This set of problems concerns a nanobody, a small single-domain antibody of 113 residues, and its target, a general stress protein from Bacteroidota. Every structure here, and every rise, fall or lack of change in binding, is a computed estimate, not a laboratory measurement.

Target sequence: MFHIMKTSEDLQAALDASQEKPIVIFKHSATCPFSAAAQIEVAHAKHDLDVYGIVLQYTPDLKMEIAEKLDVEHQSPQAITVYKGKAVNHYWRGDIQERTLKNEVKELTEA

Starting binder sequence: QVQLQESGGGLVQPGGSLRLSCAASGTSYSVSSMGWYRQAPGKERELVASIRLYRPIKYAESVEGRFTISRDNVKNTLYLQMNSLKPEDTAMYYCRDFITESWGQGTQVTVSS

Co-folded model of the target and the binder:
């Protein structure tokens, strides 16, 4: 499932959803060449995972809020696995892969 | 993709000690769910010890009280302290990242008189 975030309320809804099961926050840029490869990986992952996405050009305040609330240095593109309101891990560029994201979510849910 | 490099193997007498290291590199993420496996000639690869996120550390029964797994999160390095080594501990030792399902190249441990 894929959700677009535009506001602080959207981010809070994602963090609330993370209390029940792991979610993925996906930050991408229209101008970053690595974003196209990452978007393909996330497009496959969203069939099995709950993904909350932002486009960095349109949400500069949300970019900062995500980094501050999750204590994760901003990167572009970036995928962050979040569980119980906390970042578990984060992935940049070529490390953003469907199999990796699925395996981590499985690791967290099987604990 | 994560690259795992083991080191610290060698030849040691029974009762001796070795400390294995597995350095993880080539990633933007923290490698937090890892384990040590070993394979003796003619045998299947077996789990020796694992550290997994939100789970108790696990050891194979055959290494009870003799081996200690640990991890340095800053150096992204996994360790295996092996004490009271026995000839049956002779094997190629491999590091594994459970998240990416990656393996290292292995380091040989030989315990003989």
């Amino acid at each position: 499932m894929f959700h677009i975030m535009k506001t602080s309320e959207d981010l809070q809804a994602a963090l609330d959803a993370s209390q029940e099961k792991p979610i993925v926050i996906f930050k991408h840029s229209a101008t970053c060449p690595f974003s196209a490869a990452a978007q393909i990986e996330v497009a496959h992952a969203k069939h099995d995972l709950d993904v909350y996405g932002i486009v960095l050009q349109y949400t500069p305040d949300l970019k900062m809020e995500i980094a501050e609330k999750l204590d994760v240095e901003h990167q572009s593109p970036q995928a962050i696995t979040v569980y119980k309101g906390k970042a578990v891990n984060h992935y940049w560029r070529g490390d953003i892969q469907e199999r990796t994201l699925k395996n981590e979510v499985k690791e967290l849910t099987e604990a | 993709q994560v690259q795992l490099q083991e080191s610290g193997g060698g030849l040691v007498q029974p009762g001796g000690s070795l400390r294995l290291s597995c350095a993880a590199s080539g990633t933007s993420y923290s490698v937090s769910s890892m384990g040590w496996y070993r394979q003796a000639p003619g045998k299947e690869r077996e789990l020796v010890a694992s550290i997994r996120l939100y789970r108790p550390i696990k050891y194979a029964e055959s290494v009870e009280g003799r081996f200690t797994i640990s991890r340095d999160n800053v150096k992204n390095t996994l360790y295996l302290q092996m004490n009271s080594l026995k000839p049956e501990d002779t094997a190629m030792y491999y590091c594994r990242d459970f998240i990416t399902e990656s393996w290292g190249q292995g380091t040989q441990v030989t315990v003989s008189s």

Numbering simply counts along each chain and follows no antibody scheme. In the starting model, three binder loops meet the target. In the first loop, S28, Y29 and S30 lie along the target's strand from N89 to W92 and reach D95 in the loop beyond it. In the second, R52 forms a salt bridge with the target's E107, while Y54 and R55 rest against L108 and A111 near the end of a helix. In the third, I99 sits against the target's N103, E104 and E107, and E101 pairs with the target's R99. Each edit below is made to the best design so far.

Q: G26 opens the binder's first loop and has no steady contact with the target. Is the G to D variant at position 26 worth synthesizing if the goal is tighter predicted binding?

A: Yes, likely worth it: binding is predicted to improve, and this variant becomes the best design so far. D26 only grazes the target's D95. Elsewhere, the binder's R55 now rests against E107 and I99 against T100. The new contact doesn't explain the gain, since two acids side by side would not normally attract.

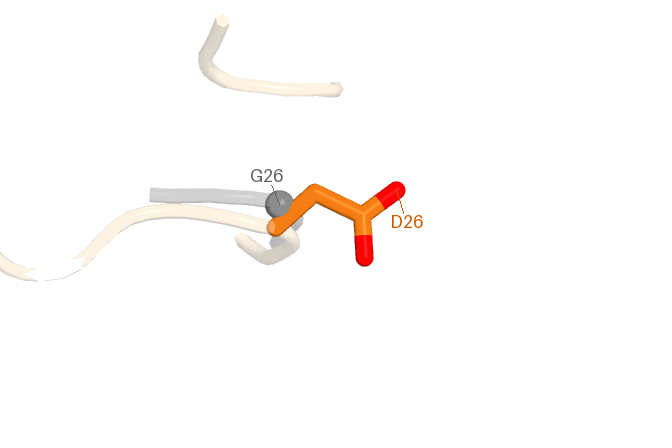
Close-up of G to D at position 26, with the old side chain in gray and the new one in orange; no target residue (blue) is close enough to be drawn. In every panel, a dashed line is a polar contact in that particular model; the description keeps to bonds found in a majority of the models.

Q: Two edits come together: S to N at position 32, in the first loop, and T to V at position 100, in the third. S32 has no steady contact, and T100 of the binder lightly meets T100 of the target. Assume both were introduced. Is binding to the target predicted to drop?

A: No, it's predicted to rise, and the pair is carried forward. N32 makes light contact with the target's V88, N89 and E104, V100 sits more firmly against T100, and the binder's E101 gains a hydrogen bond to N103. Some bonds from Q1 and S28 are lost. The larger side chains may fill space better, but the pair can't show which edit matters.

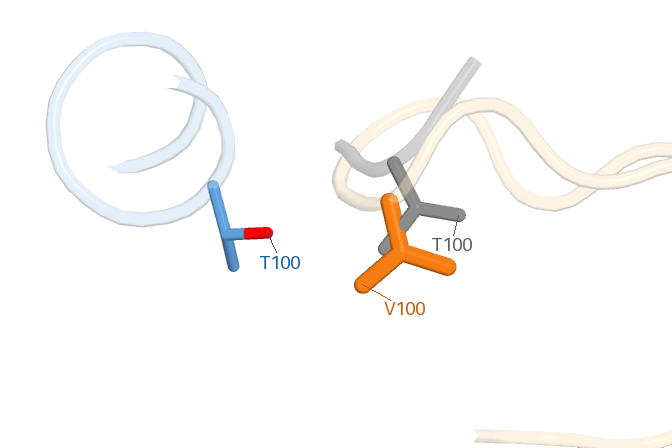
Close-up of T to V at position 100, with the target's T100.

Q: S28 of the binder lightly touches the target's Q75, H90, W92 and D95. Would the S to N variant at position 28 bind the target weaker than the best design so far, or stronger?

A: Probably neither; the two are predicted to be roughly equal, and the best design so far stays as it was. N28 keeps the light contacts except the one with D95, while the binder's R55 gains a salt bridge with E110. One modest, uncharged polar side chain replaces another, which may be why little changes.

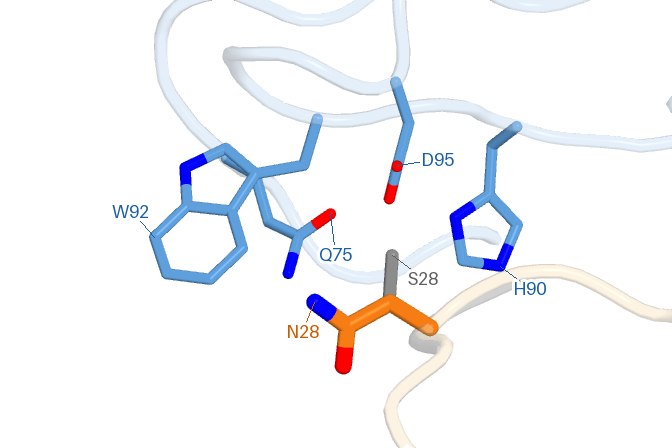
Close-up of S to N at position 28, with the target's Q75, H90, W92 and D95.

Q: S33 of the binder hydrogen-bonds to the target's E107, and V100 rests against T100. What would you expect if S to R at position 33 and V to T at position 100 were applied together and then tested against the target?

A: Expect much weaker binding, probably; the edits are not kept. R33 does form a salt bridge with the target's E104, but the bond to E107 goes, R52 no longer rests against E107, and I99 loses its packing against N103. T100 keeps only a light touch. A long arginine may crowd a space that suited serine, though the two edits can't be separated.

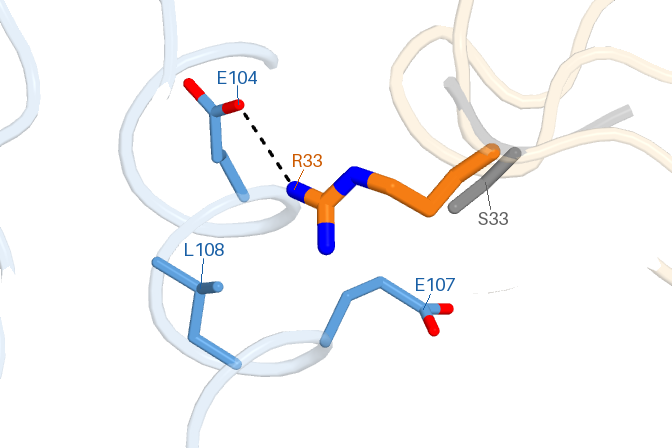
Close-up of S to R at position 33, with the target's E104, E107 and L108.

Q: Return to S28 and its light contacts with the target's Q75, H90, W92 and D95. In terms of binding, is the S to P variant at position 28 an improvement or a regression over the best design so far?

A: A regression, and a large one by prediction, so the serine stays. P28 actually sits more closely against the target's Y91 and D95, but Y29 gives up D95 for N89, and R52 loses its packing against E107. Proline stiffens the backbone, which may keep the loop from settling as before.

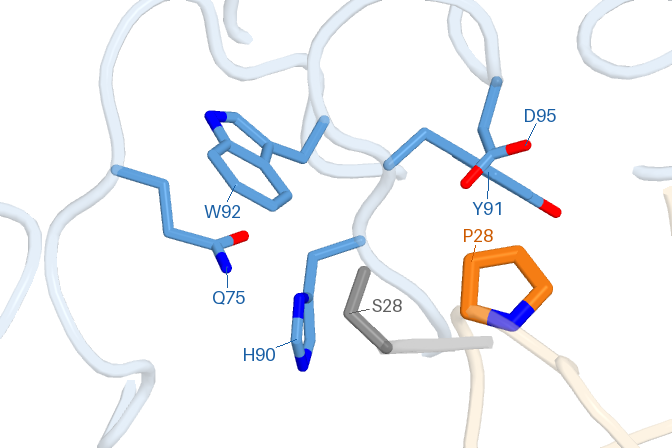
Close-up of S to P at position 28, with the target's Q75, H90, Y91, W92 and D95.

Q: Y29 of the binder lies against the target's Y91 and D95. The Y to F edit at position 29 removes only the ring's hydroxyl. Is this variant worth synthesizing if the goal is tighter predicted binding?

A: No, it probably binds far worse, and the tyrosine is retained. F29 still rests against the target's Y91 but swaps D95 for N89, and the binder's R55 loses its contact with A111. The missing polar hydroxyl is a likely reason, since the aromatic ring itself remains.

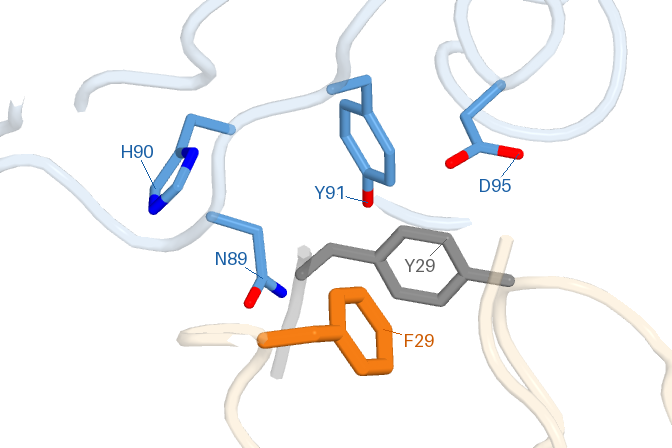
Close-up of Y to F at position 29, with the target's N89, H90, Y91 and D95.

Q: N32 of the binder lightly touches the target's V88, N89 and E104, and V100 sits against T100. Assume N to T at position 32 and V to T at position 100 were introduced together. Is binding to the target predicted to drop?

A: Yes, it's predicted to drop, though less steeply than in the last two variants, and neither edit is adopted. T32 touches only N89, T100 meets its target partner lightly, and E101 loses its hydrogen bond to N103. S28 gains bonds to W92 and D95 that evidently don't compensate in the prediction. The shorter T32 may simply reach less of the target, but the edits came as a pair.

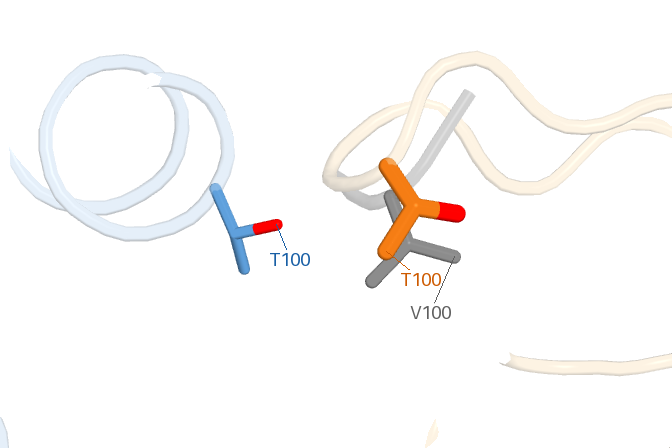
Close-up of V to T at position 100, with the target's T100.

Q: S33 hydrogen-bonds to the target's E107, and F98, in the binder's third loop, lightly touches N103. Would the variant with S to E at position 33 and F to D at position 98 bind the target weaker than the best design so far, or stronger?

A: Weaker, most likely, and by a wide margin; the best design so far is unchanged. The model doesn't settle on a reliable placement for this variant, so there are no new contacts to read. Both edits add negative charge to a binder facing the target's E104 and E107, and repulsion is a plausible cause, without showing which edit does more harm.

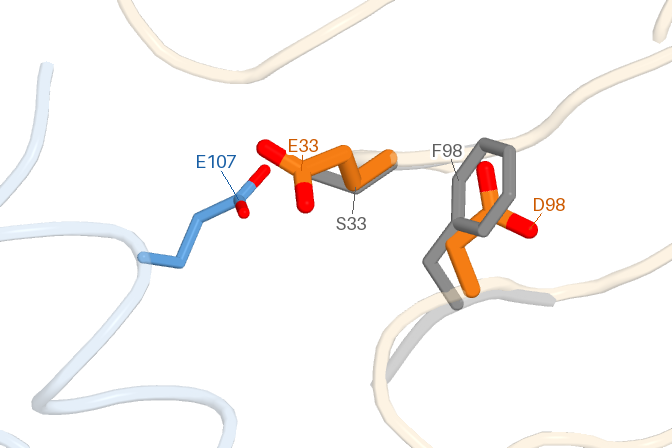
Close-up of S to E at position 33 and F to D at position 98, laid onto the earlier design's pose, with the target's E107.

Q: V31 sits in the binder's first loop with no steady contact to the target. What would you expect if V to L at position 31 were applied and then tested against the target?

A: Expect much stronger binding, probably; this variant becomes the best design so far. L31 still has no steady contact. The backbone of S28 gains a hydrogen bond to H90, while Q1 loses one to D95 and V100 touches T100 more loosely. Those changes don't account for so large a gain; the bulkier leucine may help hold the loop in shape.

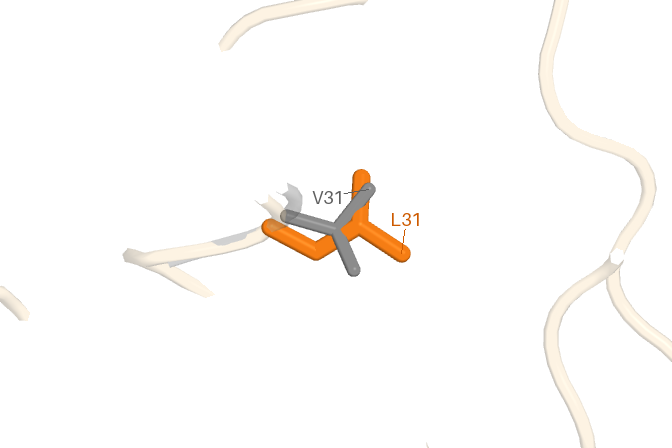
Close-up of V to L at position 31; no target residue is close enough to be drawn.

Q: V100 lightly touches the target's T100, while E101 forms a salt bridge with R99 and a hydrogen bond to N103. In terms of binding, is the variant with V to L at position 100 and E to Q at position 101 an improvement or a regression over the best design so far?

A: A regression, predicted to be large, so both original residues stay. Q101 keeps a hydrogen bond to the target's R99 but loses the salt bridge and the bond to N103. The backbone of L100 gains a bond to R99, and Y29 shifts from D95 to N89. Neutral glutamine can't match glutamate's charge attraction to arginine, though L100 may share the blame.

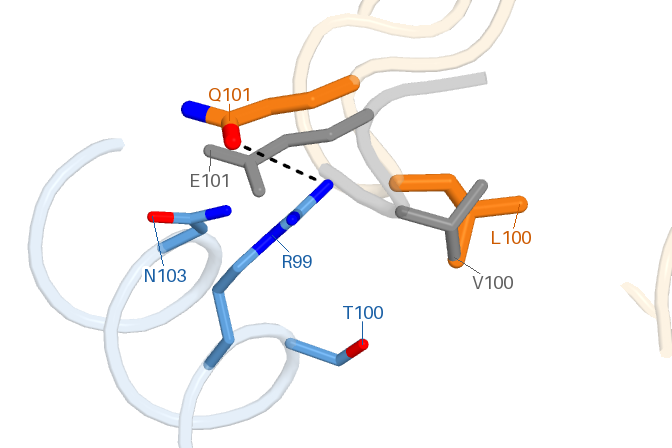
Close-up of E to Q at position 101 and V to L at position 100, with the target's R99, T100 and N103.

Q: The backbone of S30 in the binder hydrogen-bonds to the target's N89. Is the S to D variant at position 30 worth synthesizing if the goal is tighter predicted binding?

A: No, it probably binds far worse, and the serine remains. The backbone bond to N89 survives, yet Y29 moves off D95, I99 loses its packing against N103, and E101 loses its bond to the same residue. A charge where a small neutral side chain sat may upset the fit around it.

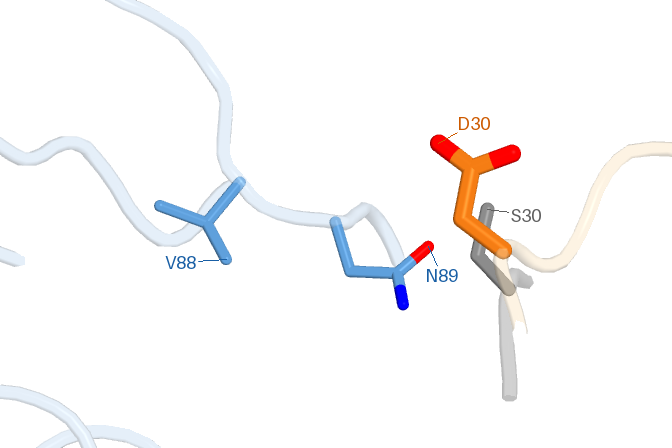
Close-up of S to D at position 30, with the target's V88 and N89.

Q: R55 of the binder holds the target's E107 by a salt bridge and a hydrogen bond to its backbone, and also rests against A111. V100 touches T100 lightly. Assume R to H at position 55 and V to S at position 100 were introduced. Is binding to the target predicted to drop?

A: Yes, it's predicted to drop sharply, and the pair is rejected. H55 keeps the bond to E107's backbone but loses the salt bridge and the contact with A111. S100 makes only light contact with R99 and T100. Histidine is shorter than arginine and mostly uncharged, a likely weakness beside an acid, although S100 may contribute.

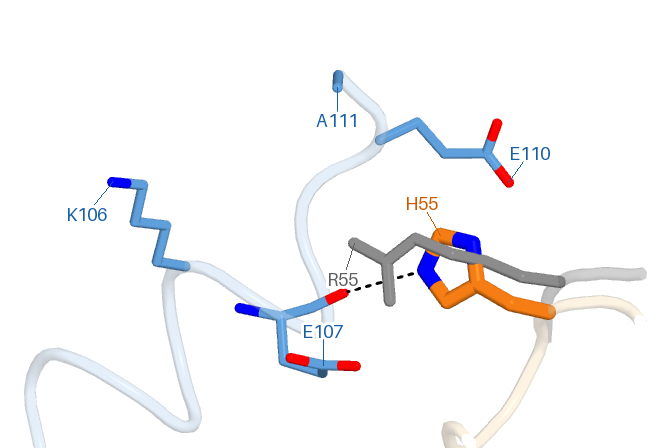
Close-up of R to H at position 55, with the target's K106, E107, E110 and A111.

Q: I99 of the binder rests against the target's N103, E104 and E107, and its backbone bonds to N103. V100 beside it touches T100. Would the variant with I to A at position 99 and V to P at position 100 bind the target weaker than the best design so far, or stronger?

A: Weaker, most likely, and far weaker; neither edit goes forward. No dependable placement emerges from the model, so the new contacts can't be described. Alanine is much smaller than isoleucine and would leave a gap, but proline's stiffness could matter just as much.

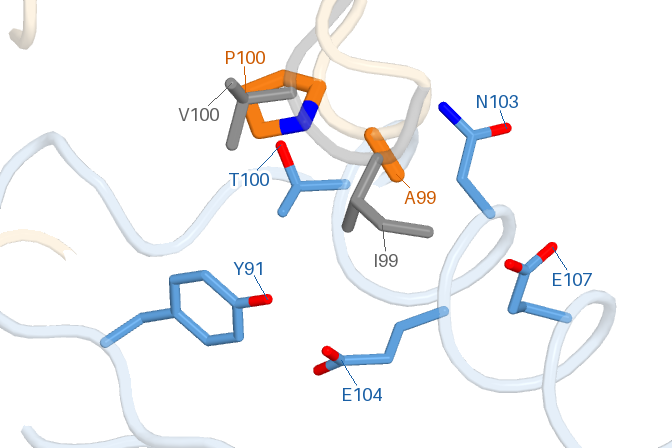
Close-up of I to A at position 99 and V to P at position 100, laid onto the earlier design's pose, with the target's Y91, T100, N103, E104 and E107.

Q: S33 and its hydrogen bond to the target's E107 come up again, this time with no second edit. What would you expect if S to Y at position 33 were applied and then tested against the target?

A: Expect much weaker binding, likely; the serine stays. Y33 lies against the target's E104 and E107 but loses the hydrogen bond, and R52 gives up its packing against E107. The binder gains contacts to W92 and T100 elsewhere. The large ring probably takes up room that its neighbors need.

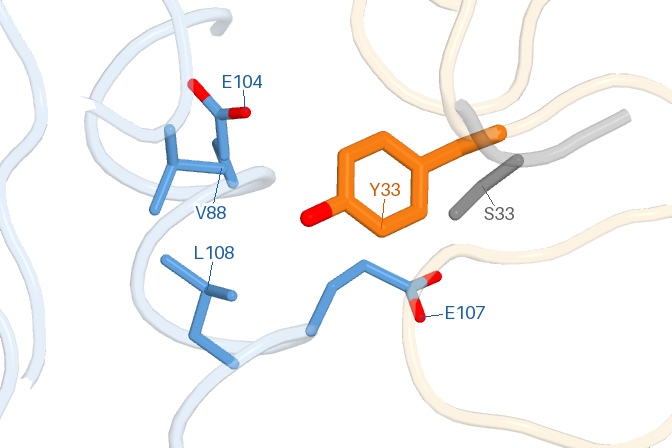
Close-up of S to Y at position 33, with the target's V88, E104, E107 and L108.

Q: Y29 still lies against the target's Y91 and D95. In terms of binding, is the Y to S variant at position 29 an improvement or a regression over the best design so far?

A: A regression, again predicted to be large, and the tyrosine is kept. S29 has a hydroxyl but no ring, and it touches only the target's N89, and lightly. Q1 gains a backbone bond to D95, which seems a poor exchange for the lost aromatic surface.

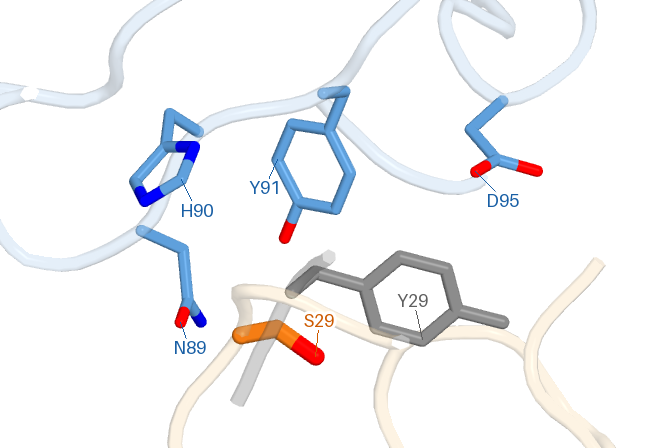
Close-up of Y to S at position 29, with the target's N89, H90, Y91 and D95.

Q: I99 fits against the target's N103, E104 and E107, and V100 lightly touches T100. Is the variant with I to H at position 99 and V to D at position 100 worth synthesizing if the goal is tighter predicted binding?

A: No, it probably binds far worse, and the best design so far holds. H99 keeps its backbone bond to N103 but rests only against E104. D100 forms a salt bridge with the target's R99, just as E101 loses its own. The new charge thus seems to replace an attraction instead of adding one, while the pairing hides each edit's share.

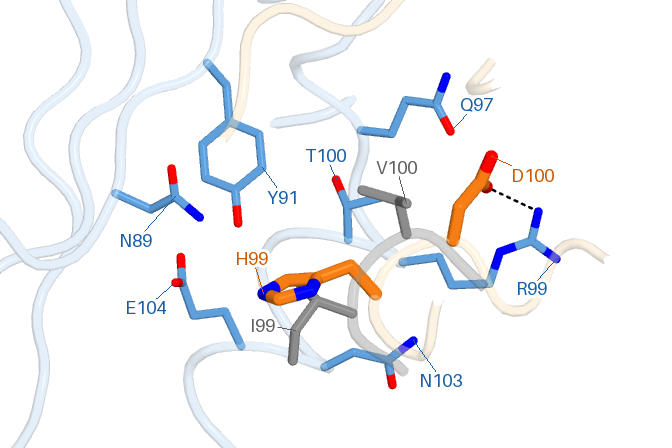
Close-up of I to H at position 99 and V to D at position 100, with the target's N89, Y91, Q97, R99, T100, N103 and E104.

Q: F98 of the binder makes only light contact with the target's N103. Assume F to Q at position 98 were introduced. Is binding to the target predicted to drop?

A: Yes, it's predicted to drop a long way, so the phenylalanine stays. Q98 lies against the target's E107, but R55 loses both its salt bridge and its hydrogen bond there, and Y29 moves from D95 to N89. Glutamine lacks the greasy aromatic ring, which may help support the loop.

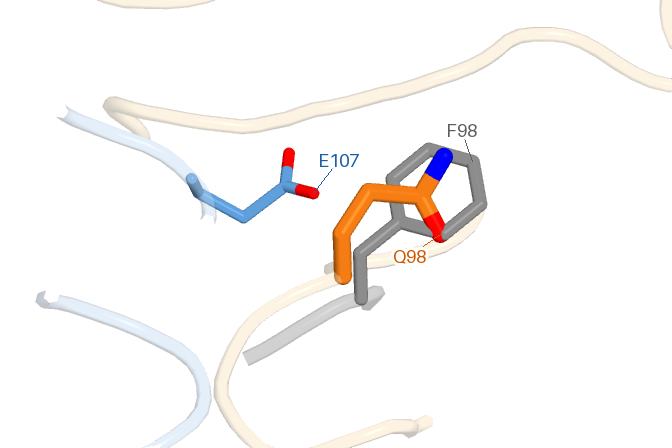
Close-up of F to Q at position 98, with the target's E107.

Q: L53 of the binder lightly touches the target's V88, E107, L108 and A111. Would the L to K variant at position 53 bind the target weaker than the best design so far, or stronger?

A: Weaker, most likely, and by a large margin; the edit is dropped. K53 rests against L108, and Y29 again trades D95 for N89. A charged lysine is a poor match for greasy neighbors such as V88 and L108, which may outweigh any pull from E107.

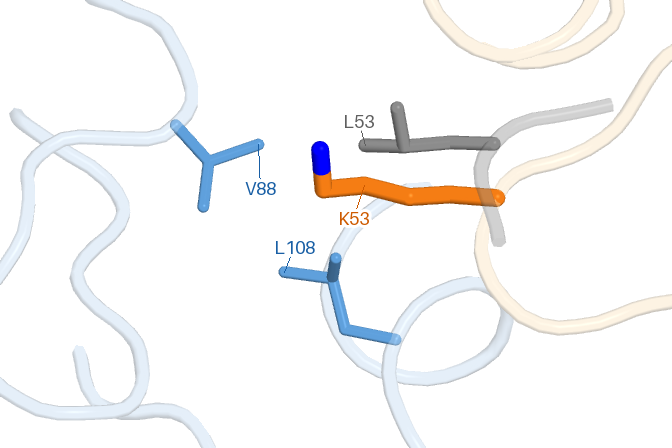
Close-up of L to K at position 53, with the target's V88 and L108.

The best design overall is therefore the V to L variant at position 31, which also carries D26, N32 and V100. It is predicted to bind far more strongly than the starting design.

Final binder sequence: QVQLQESGGGLVQPGGSLRLSCAASDTSYSLNSMGWYRQAPGKERELVASIRLYRPIKYAESVEGRFTISRDNVKNTLYLQMNSLKPEDTAMYYCRDFIVESWGQGTQVTVSS

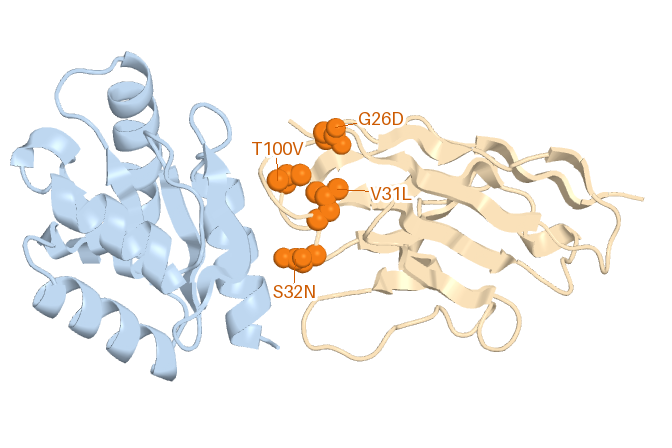
The whole final complex, with the target in pale blue, the binder in pale orange, and the side chains that differ from the start as orange spheres.

What does this target want from a binder? In the first loop, the predictions favor a complete tyrosine at position 29, since losing either its hydroxyl or its ring is costly. Position 28 accepts serine or asparagine but not proline. Position 30 favors serine over aspartate, and position 33 favors a small serine beside the target's E107: tyrosine alone does badly there, as do arginine and glutamate in pairs. Leucine at position 31 and aspartate at 26 help without contacts that explain why.

In the second loop, the models favor a greasy leucine at position 53 and probably an arginine at 55 to meet E107, though histidine there was tried only alongside another edit. R52 also pairs with E107 but was never changed. In the third loop, phenylalanine at 98 looks important despite its light contact. Isoleucine at 99 and glutamate at 101, facing the target's N103 and R99, look valuable too, but they were edited only in pairs. The same doubt covers asparagine at 32 and valine at 100.

Broadly, the predictions favor positive charge from the second loop toward E107, negative charge toward R99, and snug, uncharged side chains between them. They warn against bulk at position 33, and against judging an edit by one new contact: several variants gain a salt bridge or closer packing and are still predicted to bind far worse.